Engineer: What surface does the binder cover on this target, a bacterial ParB/Spo0J HTH domain-containing protein? The design is a 92-residue minibinder.

Target: MYRRRGRGTAISLYDPLPPLPQTPRPVYKNIVAMAVQVREYLVENPQRTQTTAGDHFGVTRARVSQLMTIIESLPDDFISIMKTTEDQSLLKRFSGKHLLRIASINDKERISKTILSLMPDYKPFQDHR

Starting binder: SPLAAAIRRLERFLERFRRRREREGGDPEEERELRRLRRRLRRVIRETGDAREIAEVLLEMLDAQSEDDDELFSLHLLFVAIADDEEARNSQ

Modelled complex:
Amino acid sequence: MYRRRGRGTAISLYDPLPPLPQTPRPVYKNIVAMAVQVREYLVENPQRTQTTAGDHFGVTRARVSQLMTIIESLPDDFISIMKTTEDQSLLKRFSGKHLLRIASINDKERISKTILSLMPDYKPFQDHR
Amino acid sequence: SPLAAAIRRLERFLERFRRRREREGGDPEEERELRRLRRRLRRVIRETGDAREIAEVLLEMLDAQSEDDDELFSLHLLFVAIADDEEARNSQ
């Protein structure tokens, strides 16, 4: 059995209809992964600066500074989870702007609670330093 | 109260959000889901006014949009903070 799909009224008895094309879903960038790459680039050679990292990665020095703020302010266990995730829902929720907003919270406990609200599987059990 | 002020801010946002979406249009499936979520949100505000429930619906709205919305994200965080503070007081 077959079904005619599409706009015309013509029916092809010999050819099955192809699957309908799916609308492409947006692909969200992994900002945490980028920030980790920038940090590794800077650590690799002490002569490198945020300016040279910006030139290398094709972003402004101001953007490099933002990426470093994200890594320095957010919990290490969150960074470890996010740097390798392919979960598009998480990547959408944790855009660069959202990460900076969370990083601006001056209370590490509130940062962890905010992350938990956005990622319910997050386990914020960490040693303090 | 912080909850009442936050709800008034949210209601002003929802009216601006509705008008903007009507002006710009967009993907019909996305618009249908956002209308459903806005109706659910208004119902939660009217019937319970519960900060945790409001935050949850706002998160679903964030997920339903293809683009970022800084104000919607800020409102989600606001209601999470209110809910966390209320729950901390109630657990003492």
């Amino acid at each position: 059995m077959y079904r005619r799909r599409g706009r015309g009224t013509a029916i092809s008895l010999y050819d099955p209809l192809p699957p309908l094309p799916q609308t492409p879903r947006p692909v969200y960038k992994n900002i945490v992964a980028m920030a980790v790459q920038v940090r590794e680039y800077l650590v690799e050679n002490p002569q490198r600066t945020q300016t040279t990292a910006g030139d290398h990665f094709g972003v402004t020095r101001a953007r490099v500074s933002q990426l470093m703020t994200i890594i320095e302010s957010l919990p290490d266990d969150f960074i470890s989870i996010m740097k390798t995730t392919e979960d598009q829902s998480l990547l959408k929720r944790f855009s660069g702007k959202h990460l900076l907003r969370i990083a601006s919270i001056n209370d590490k406990e509130r940062i962890s609670k905010t992350i938990l609200s956005l990622m319910p599987d997050y386990k914020p059990f960490q040693d303090h330093r | 109260s912080p909850l009442a002020a936050a709800i008034r801010r949210l209601e002003r946002f929802l009216e601006r959000f509705r008008r903007r979406r009507e002006r710009e249009g967009g993907d019909p499936e996305e618009e249908r889901e956002l209308r459903r979520l806005r109706r659910r949100l208004r119902r939660v505000i009217r019937e319970t006014g519960d900060a945790r429930e409001i935050a949850e619906v706002l998160l679903e709205m964030l997920d339903a949009q293809s683009e970022d919305d800084d104000e919607l994200f800020s409102l989600h965080l606001l209601f999470v903070a209110i809910a966390d503070d209320e729950e901390a007081r109630n657990s003492q």

Analyst: It covers a mostly helical, positively charged patch, where the target's Lys92, Arg93, Lys97, Arg101 and Arg110 accompany the hydrophobic Ile102 and Leu118. The binder meets it with helices 3 and 4 and their connecting loop. Every structure and binding effect here is predicted by computation, and none is measured.

Mutations are always in the binder, and the residues they contact are the target's. Each variant is built on and compared with the reference, the best design so far.

Engineer: What do Ala64Pro and Phe73Val do?

Analyst: Ala64 in helix 3 grazes Lys92, while Phe73 in helix 4 nestles against His98, Arg101, Ice102 and Leu118. The variant scores below the reference and has no reliable pose. Proline may disrupt the helix, and valine probably covers too little surface.

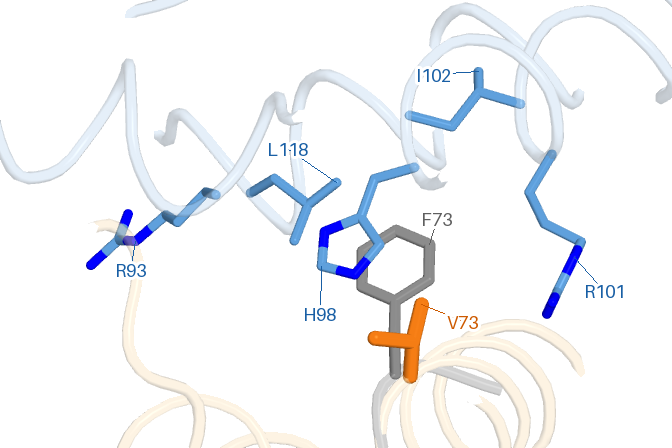
Phe73Val is overlaid on the reference pose, with the old side chain gray, the new one orange, and target residues, including His98 and Ile102, blue. Only one of the repeated predictions is pictured each time, with dashes for its possible hydrogen bonds; some don't hold up in repeat predictions, and the text doesn't count them.

Engineer: And Asp63Lys with Phe73Met?

Analyst: Asp63 in helix 3 makes a salt bridge with Arg93 and a backbone hydrogen bond with Lys92. Replacing it along with the Phe73 ring weakens the modelled interaction. Placement is uncertain, but lysine could repel these positive neighbours.

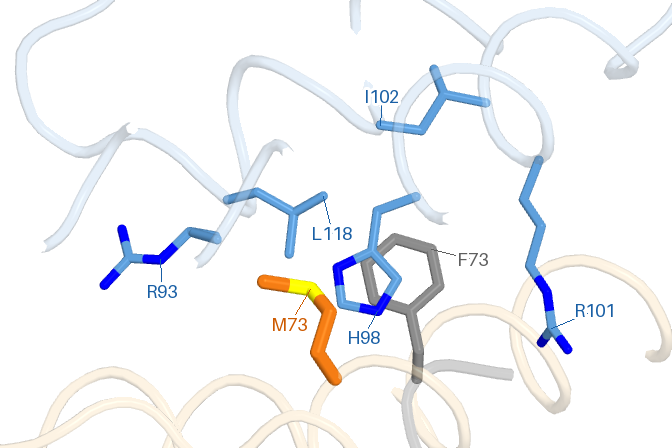
Phe73Met is shown with the target's His98, Arg101, Ile102 and Leu118.

Engineer: What about Leu62Ala with Phe73Leu?

Analyst: Leu62 in helix 3 shares a backbone hydrogen bond with Lys92, and Phe73 lies against the patch around Ile102. This pair comes out behind in the prediction, with no clear pose. Leucine is hydrophobic but may not substitute for a flat ring.

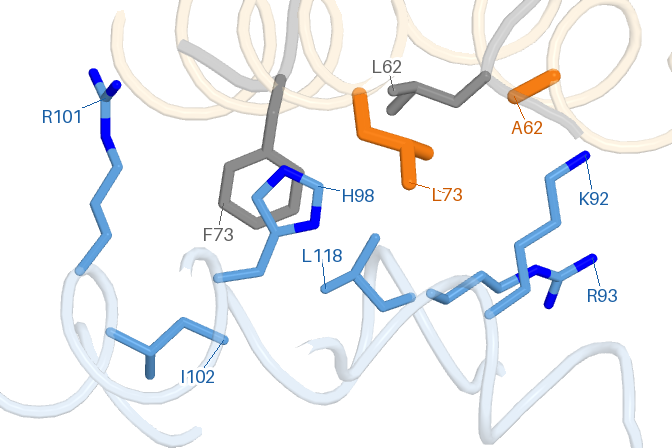
Phe73Leu and Leu62Ala appear with the target's Lys92, His98 and Ile102.

Engineer: How do Asp63Ser, Gln65Tyr and Ser66Asp fare?

Analyst: Asp63 pairs with Arg93, while the loop's Gln65 and Ser66 make backbone hydrogen bonds with Lys92 and Tyr28, respectively. The result is a poorer predicted binder that cannot be placed reliably. Losing the salt bridge or reshaping the loop could be responsible.

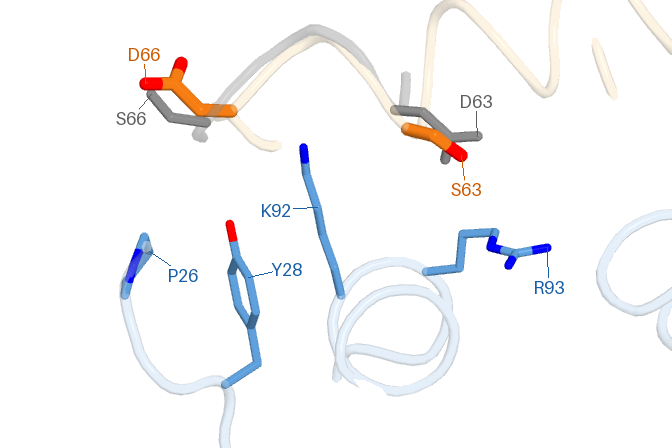
Asp63Ser and Ser66Asp appear with the target's Tyr28, Lys92 and Arg93.

Engineer: And Leu62Gln with Asp68Leu?

Analyst: Leu62 contacts Lys92, and the loop's Asp68 hydrogen-bonds to Ser95. The modelled interaction gets weaker, and no dependable pose emerges. Leucine's side chain cannot hydrogen-bond, which may matter beside Ser95.

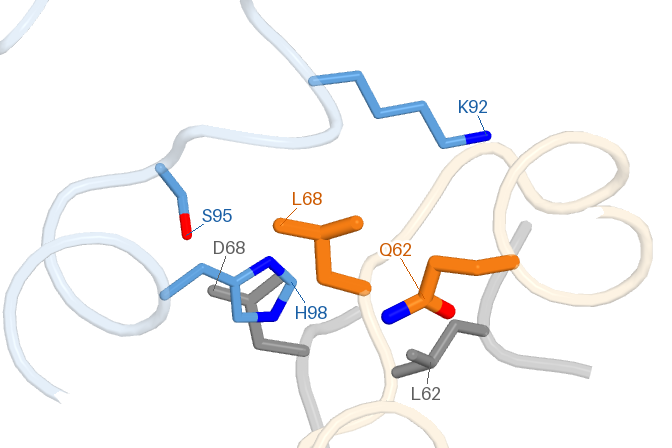
Asp68Leu and Leu62Gln are drawn with the target's Lys92, Ser95 and His98.

Engineer: What happens with Asp70Gln, Phe73Leu and Leu77Val?

Analyst: Along helix 4, Asp70 forms a salt bridge with Lys97, Phe73 covers the Ile102 patch, and Leu77 brushes Arg101 and Thr114. The variant scores below the reference. Its contacts are uncertain, but giving up both charge and hydrophobic bulk is plausibly costly.

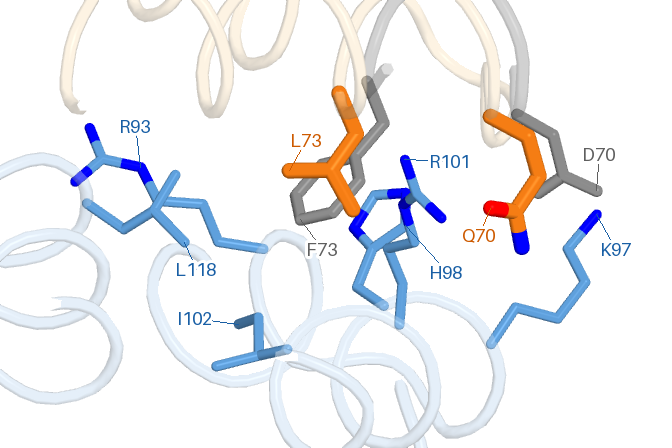
Phe73Leu and Asp70Gln appear with the target's Lys97, Arg101 and Ile102.

Engineer: What about Leu62Val, Asp63Ser and Asp69Tyr?

Analyst: Leu62 and Asp63 bond to Lys92, Asp63 also pairs with Arg93, and the loop's Asp69 skims His98. The prediction puts this variant behind, without a settled pose. Removing two acids probably reduces attraction to this basic surface.

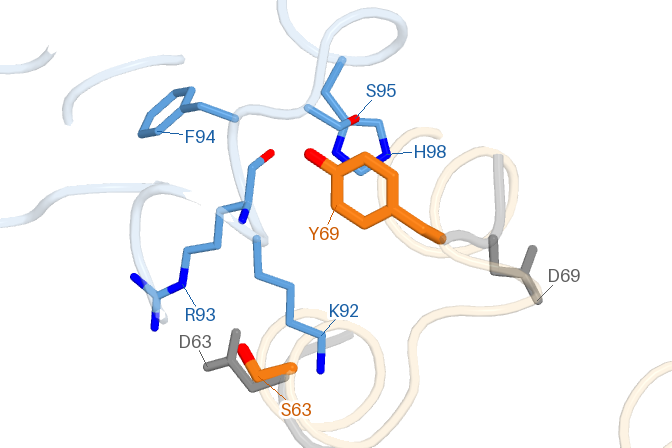
Asp69Tyr and Asp63Ser are overlaid on the reference pose near the target's Arg93, Ser95 and His98.

Engineer: And Asp70Ala with His76Gln?

Analyst: Asp70 pairs with Lys97, while His76 in helix 4 just reaches Ser117 and Leu118. This is a poorer predicted binder with uncertain placement. Alanine cannot keep the salt bridge, though either mutation could contribute.

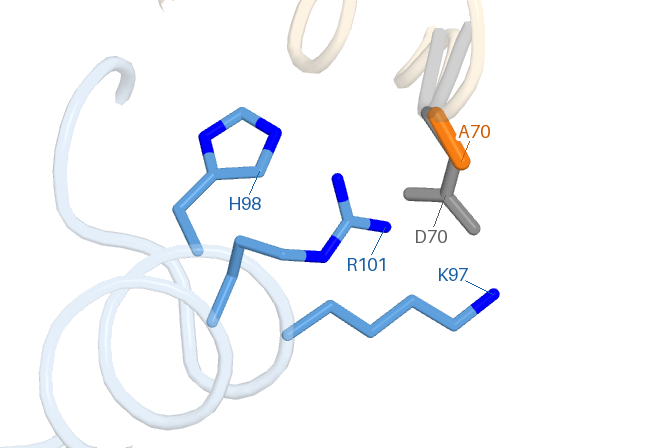
Asp70Ala is overlaid on the reference pose beside the target's Lys97, His98 and Arg101.

Engineer: How about Leu62Gln with Asp70Trp?

Analyst: The original residues contact Lys92 and Lys97, respectively. The modelled interaction weakens, leaving no trustworthy pose. A bulky, neutral tryptophan may suit Lys97 less than an acid does.

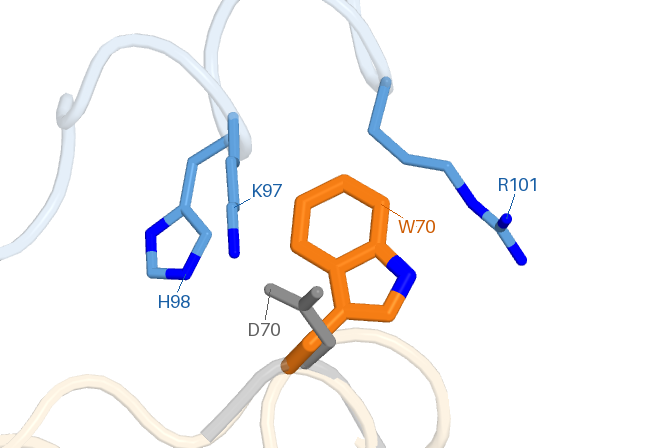
Asp70Trp is shown with the target's Lys97, His98 and Arg101.

Engineer: What do Phe73Glu, Ser74Asp and Asp84Glu do?

Analyst: In helix 4, Phe73 rests on the Ile102 patch, Ser74 hydrogen-bonds to Arg101, and Asp84 grazes Lys113. The variant scores below the reference and lacks a clear pose. Putting a charge against hydrophobic residues may outweigh any added attraction to Arg101.

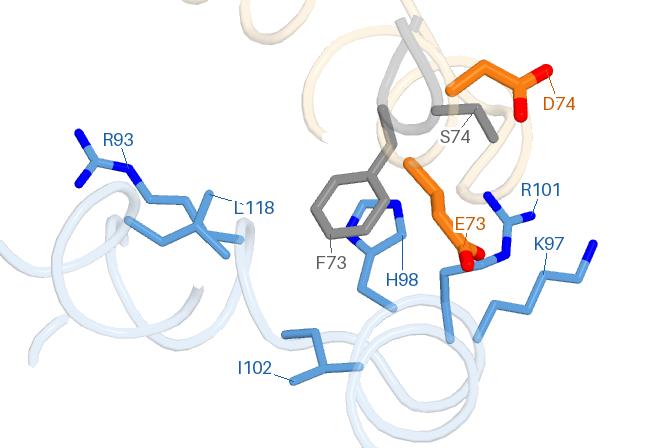
Phe73Glu and Ser74Asp are overlaid on the reference pose near the target's Arg101, Ile102 and Leu118.

Engineer: And Leu62Ala with Asp70Phe?

Analyst: Leu62 bonds to Lys92, and Asp70 pairs with Lys97. This one comes out behind in the prediction. Its contacts are unresolved, but the missing negative charge is again a possible cause.

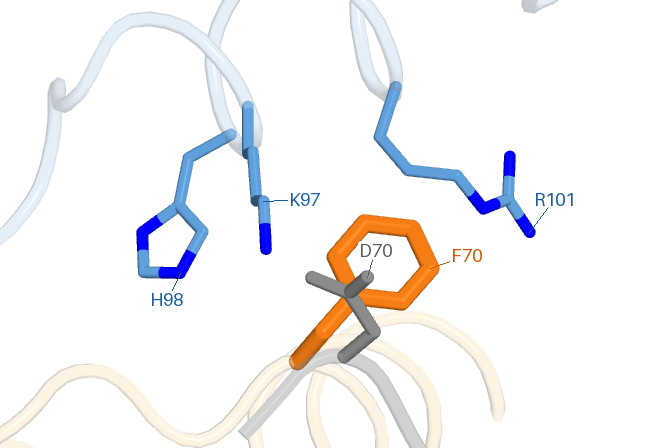
Asp70Phe appears with the target's Lys97, His98 and Arg101.

Engineer: What about Ala64Val, Ser74Glu and Asp84Asn?

Analyst: Ala64 and Asp84 lightly touch Lys92 and Lys113, respectively, and Ser74 hydrogen-bonds to Arg101. The modelled interaction gets far stronger, so this variant becomes the reference, carrying all three mutations forward.

Glu74 lies against Arg101 and forms a salt bridge with it, and the binder's Leu77 now presses on that arginine too. Asn84 settles against Lys113, while Val64 still only grazes Lys92. Glutamate's reach and charge are a plausible explanation, although the three changes are not separated here.

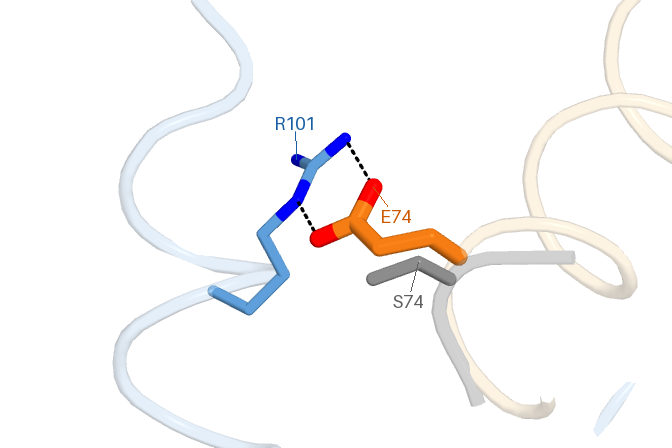
Ser74Glu is shown beside the target's Arg101.

Engineer: How do Leu59Trp and Ser66Tyr fare?

Analyst: In this reference, Leu59 in helix 3 sits against Arg93 and Leu118, and Ser66 skims Lys92. The variant scores far below it, with no reliable pose. The large rings may crowd the interface.

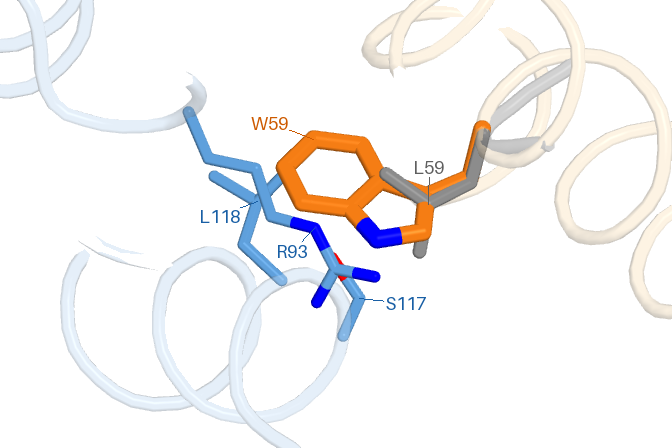
Leu59Trp is overlaid on the reference pose near the target's Arg93, Ser117 and Leu118.

Engineer: And Gln65Glu, Asp70Asn and Asn84Asp?

Analyst: Gln65 has a backbone hydrogen bond with Lys92, Asp70 leans on and pairs with Lys97, and Asn84 rests against Lys113. The prediction comes out about level, so the reference stays.

Glu65 keeps the backbone bond, while Asn70 and Asp84 only brush their partners. Neither the Lys97 salt bridge nor the Asn84 packing seems essential here, though the two added acids might compensate.

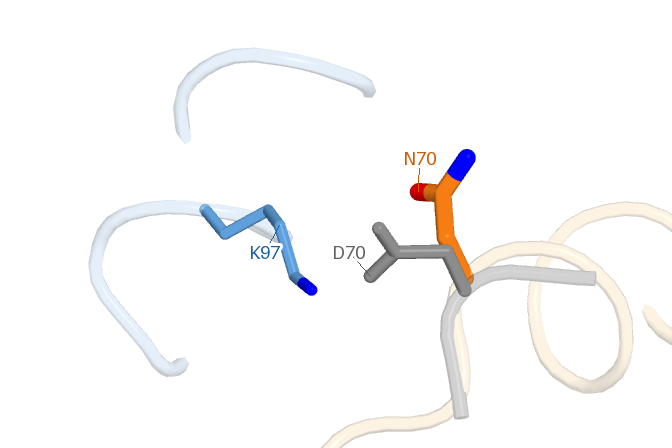
Asp70Asn is drawn beside the target's Lys97.

Engineer: What happens with Ile54Val and Glu74Ser?

Analyst: Ile54 in helix 3 has no consistent target contact, whereas Glu74 pairs with Arg101. This is a far poorer predicted binder, without a settled pose. That supports a major role for Glu74, although Ile54Val could affect the binder's own fold.

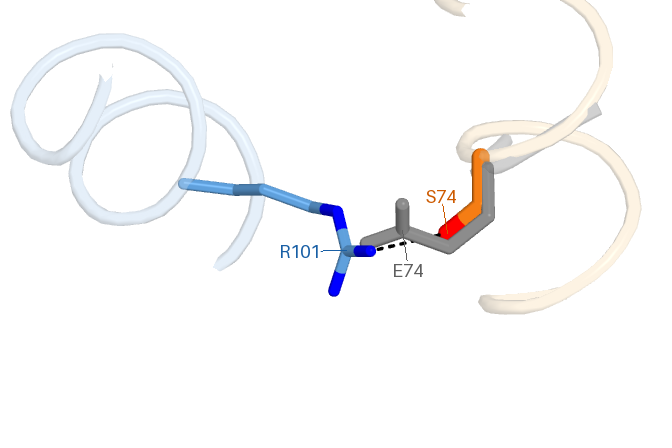
Glu74Ser appears beside the target's Arg101.

Engineer: What about Leu59Met with Asp63Asn?

Analyst: Leu59 fits against Arg93 and Leu118, and Asp63 bonds with Lys92 and Arg93. The modelled interaction gets much weaker. Met59 only skims Arg93, Ser117 and Leu118, while Asn63 keeps the backbone bond to Lys92 but loses the salt bridge. Both loosen the hold on Arg93, which probably explains the drop.

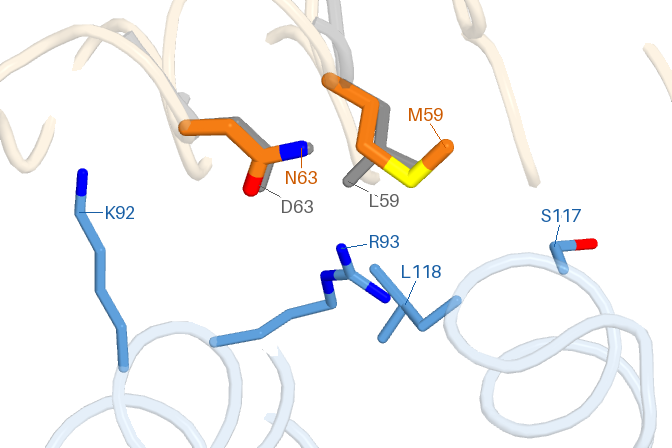
Leu59Met and Asp63Asn appear with the target's Lys92, Arg93, Ser117 and Leu118.

Engineer: And Leu62Gln with His76Phe?

Analyst: Leu62 now only grazes Lys92, and His76 just reaches Ser117 and Leu118. The variant comes out far ahead in the prediction and becomes the reference, with both mutations kept.

Phe76 packs against Ser117 and Leu118, and the binder's Arg52 gains a hydrogen bond to Ser117. Gln62 merely brushes Lys92 and His98. A more hydrophobic ring beside Leu118 seems the likelier cause, but no variant isolates it.

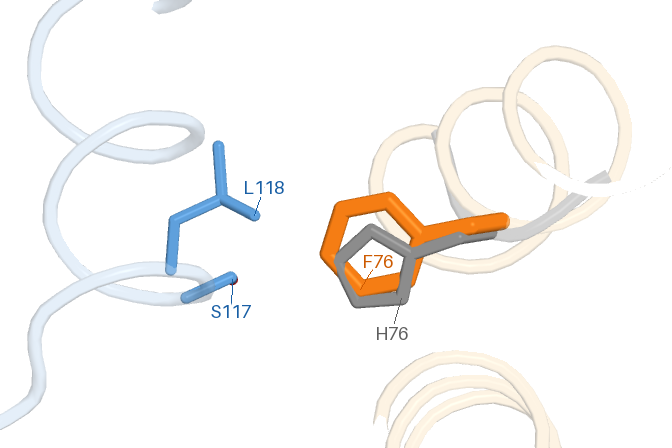
His76Phe is shown with the target's Ser117 and Leu118.

Engineer: How about Glu74Ile with Leu77Gln?

Analyst: Glu74 and Leu77 both lie against Arg101, with Glu74 supplying a salt bridge. The variant scores far below the reference and cannot be placed confidently. The arginine probably loses both a charge partner and a nonpolar support.

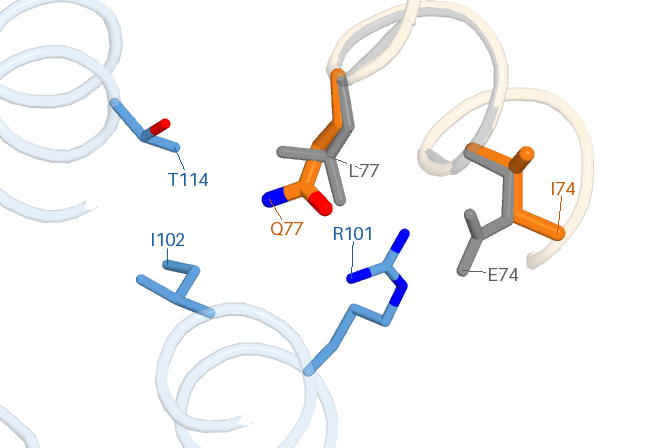
Leu77Gln and Glu74Ile are overlaid on the reference pose near the target's Arg101, Ile102 and Thr114.

Engineer: What do Asp63His, Asp70Gln and Phe73Tyr do?

Analyst: The aspartates pair with Arg93 and Lys97, and Phe73 sits against His98, Arg101 and Ile102. The modelled interaction becomes far weaker, with no dependable pose. Losing two acids may be enough, and tyrosine's hydroxyl could also fit poorly.

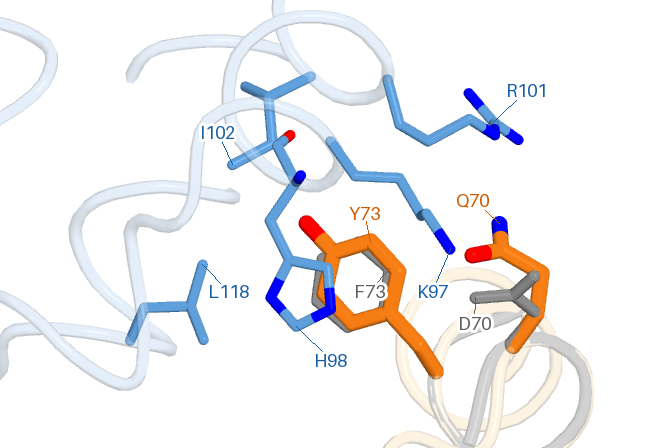
Phe73Tyr and Asp70Gln are overlaid on the reference pose near the target's Lys97, His98 and Ile102.

Engineer: Which design is best overall?

Analyst: The one carrying Leu62Gln, Ala64Val, Ser74Glu, His76Phe and Asp84Asn. It is a far better predicted binder than the start, and its interface is modelled with confidence.

Final binder: SPLAAAIRRLERFLERFRRRREREGGDPEEERELRRLRRRLRRVIRETGDAREIAEVLLEMQDVQSEDDDELFELFLLFVAIANDEEARNSQ

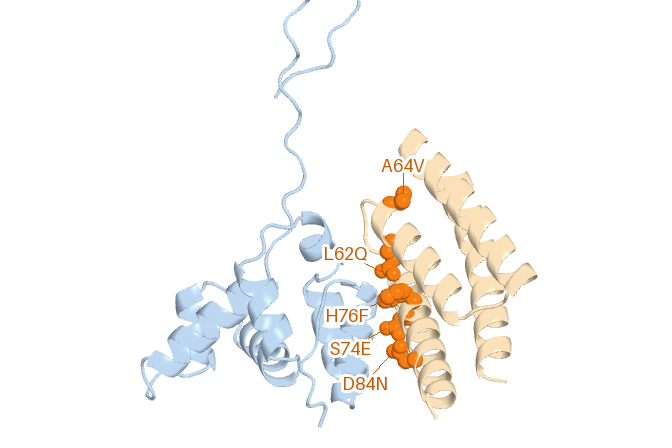
The final complex shows the target in pale blue and the binder in pale orange, with side chains that differ from the start as orange spheres.

Engineer: So what does this target want from a binder?

Analyst: The predictions favor acids facing its basic residues, with hydrophobic packing alongside. On binder helix 3, that means Leu59 and Asp63 at the target's Arg93. On helix 4, it means Glu74 and Leu77 at the target's Arg101, Phe73 against its His98 and Ile102, and Phe76 against its Ser117 and Leu118. The binder's Asp70 and Asp85 add salt bridges, though Asp70 appears replaceable in one combination.

The predictions disfavor stripping negative charge, replacing Phe73, trading Leu59 for methionine or tryptophan, and putting proline in helix 3. Because every variant combines mutations, these preferences for individual positions remain inferences.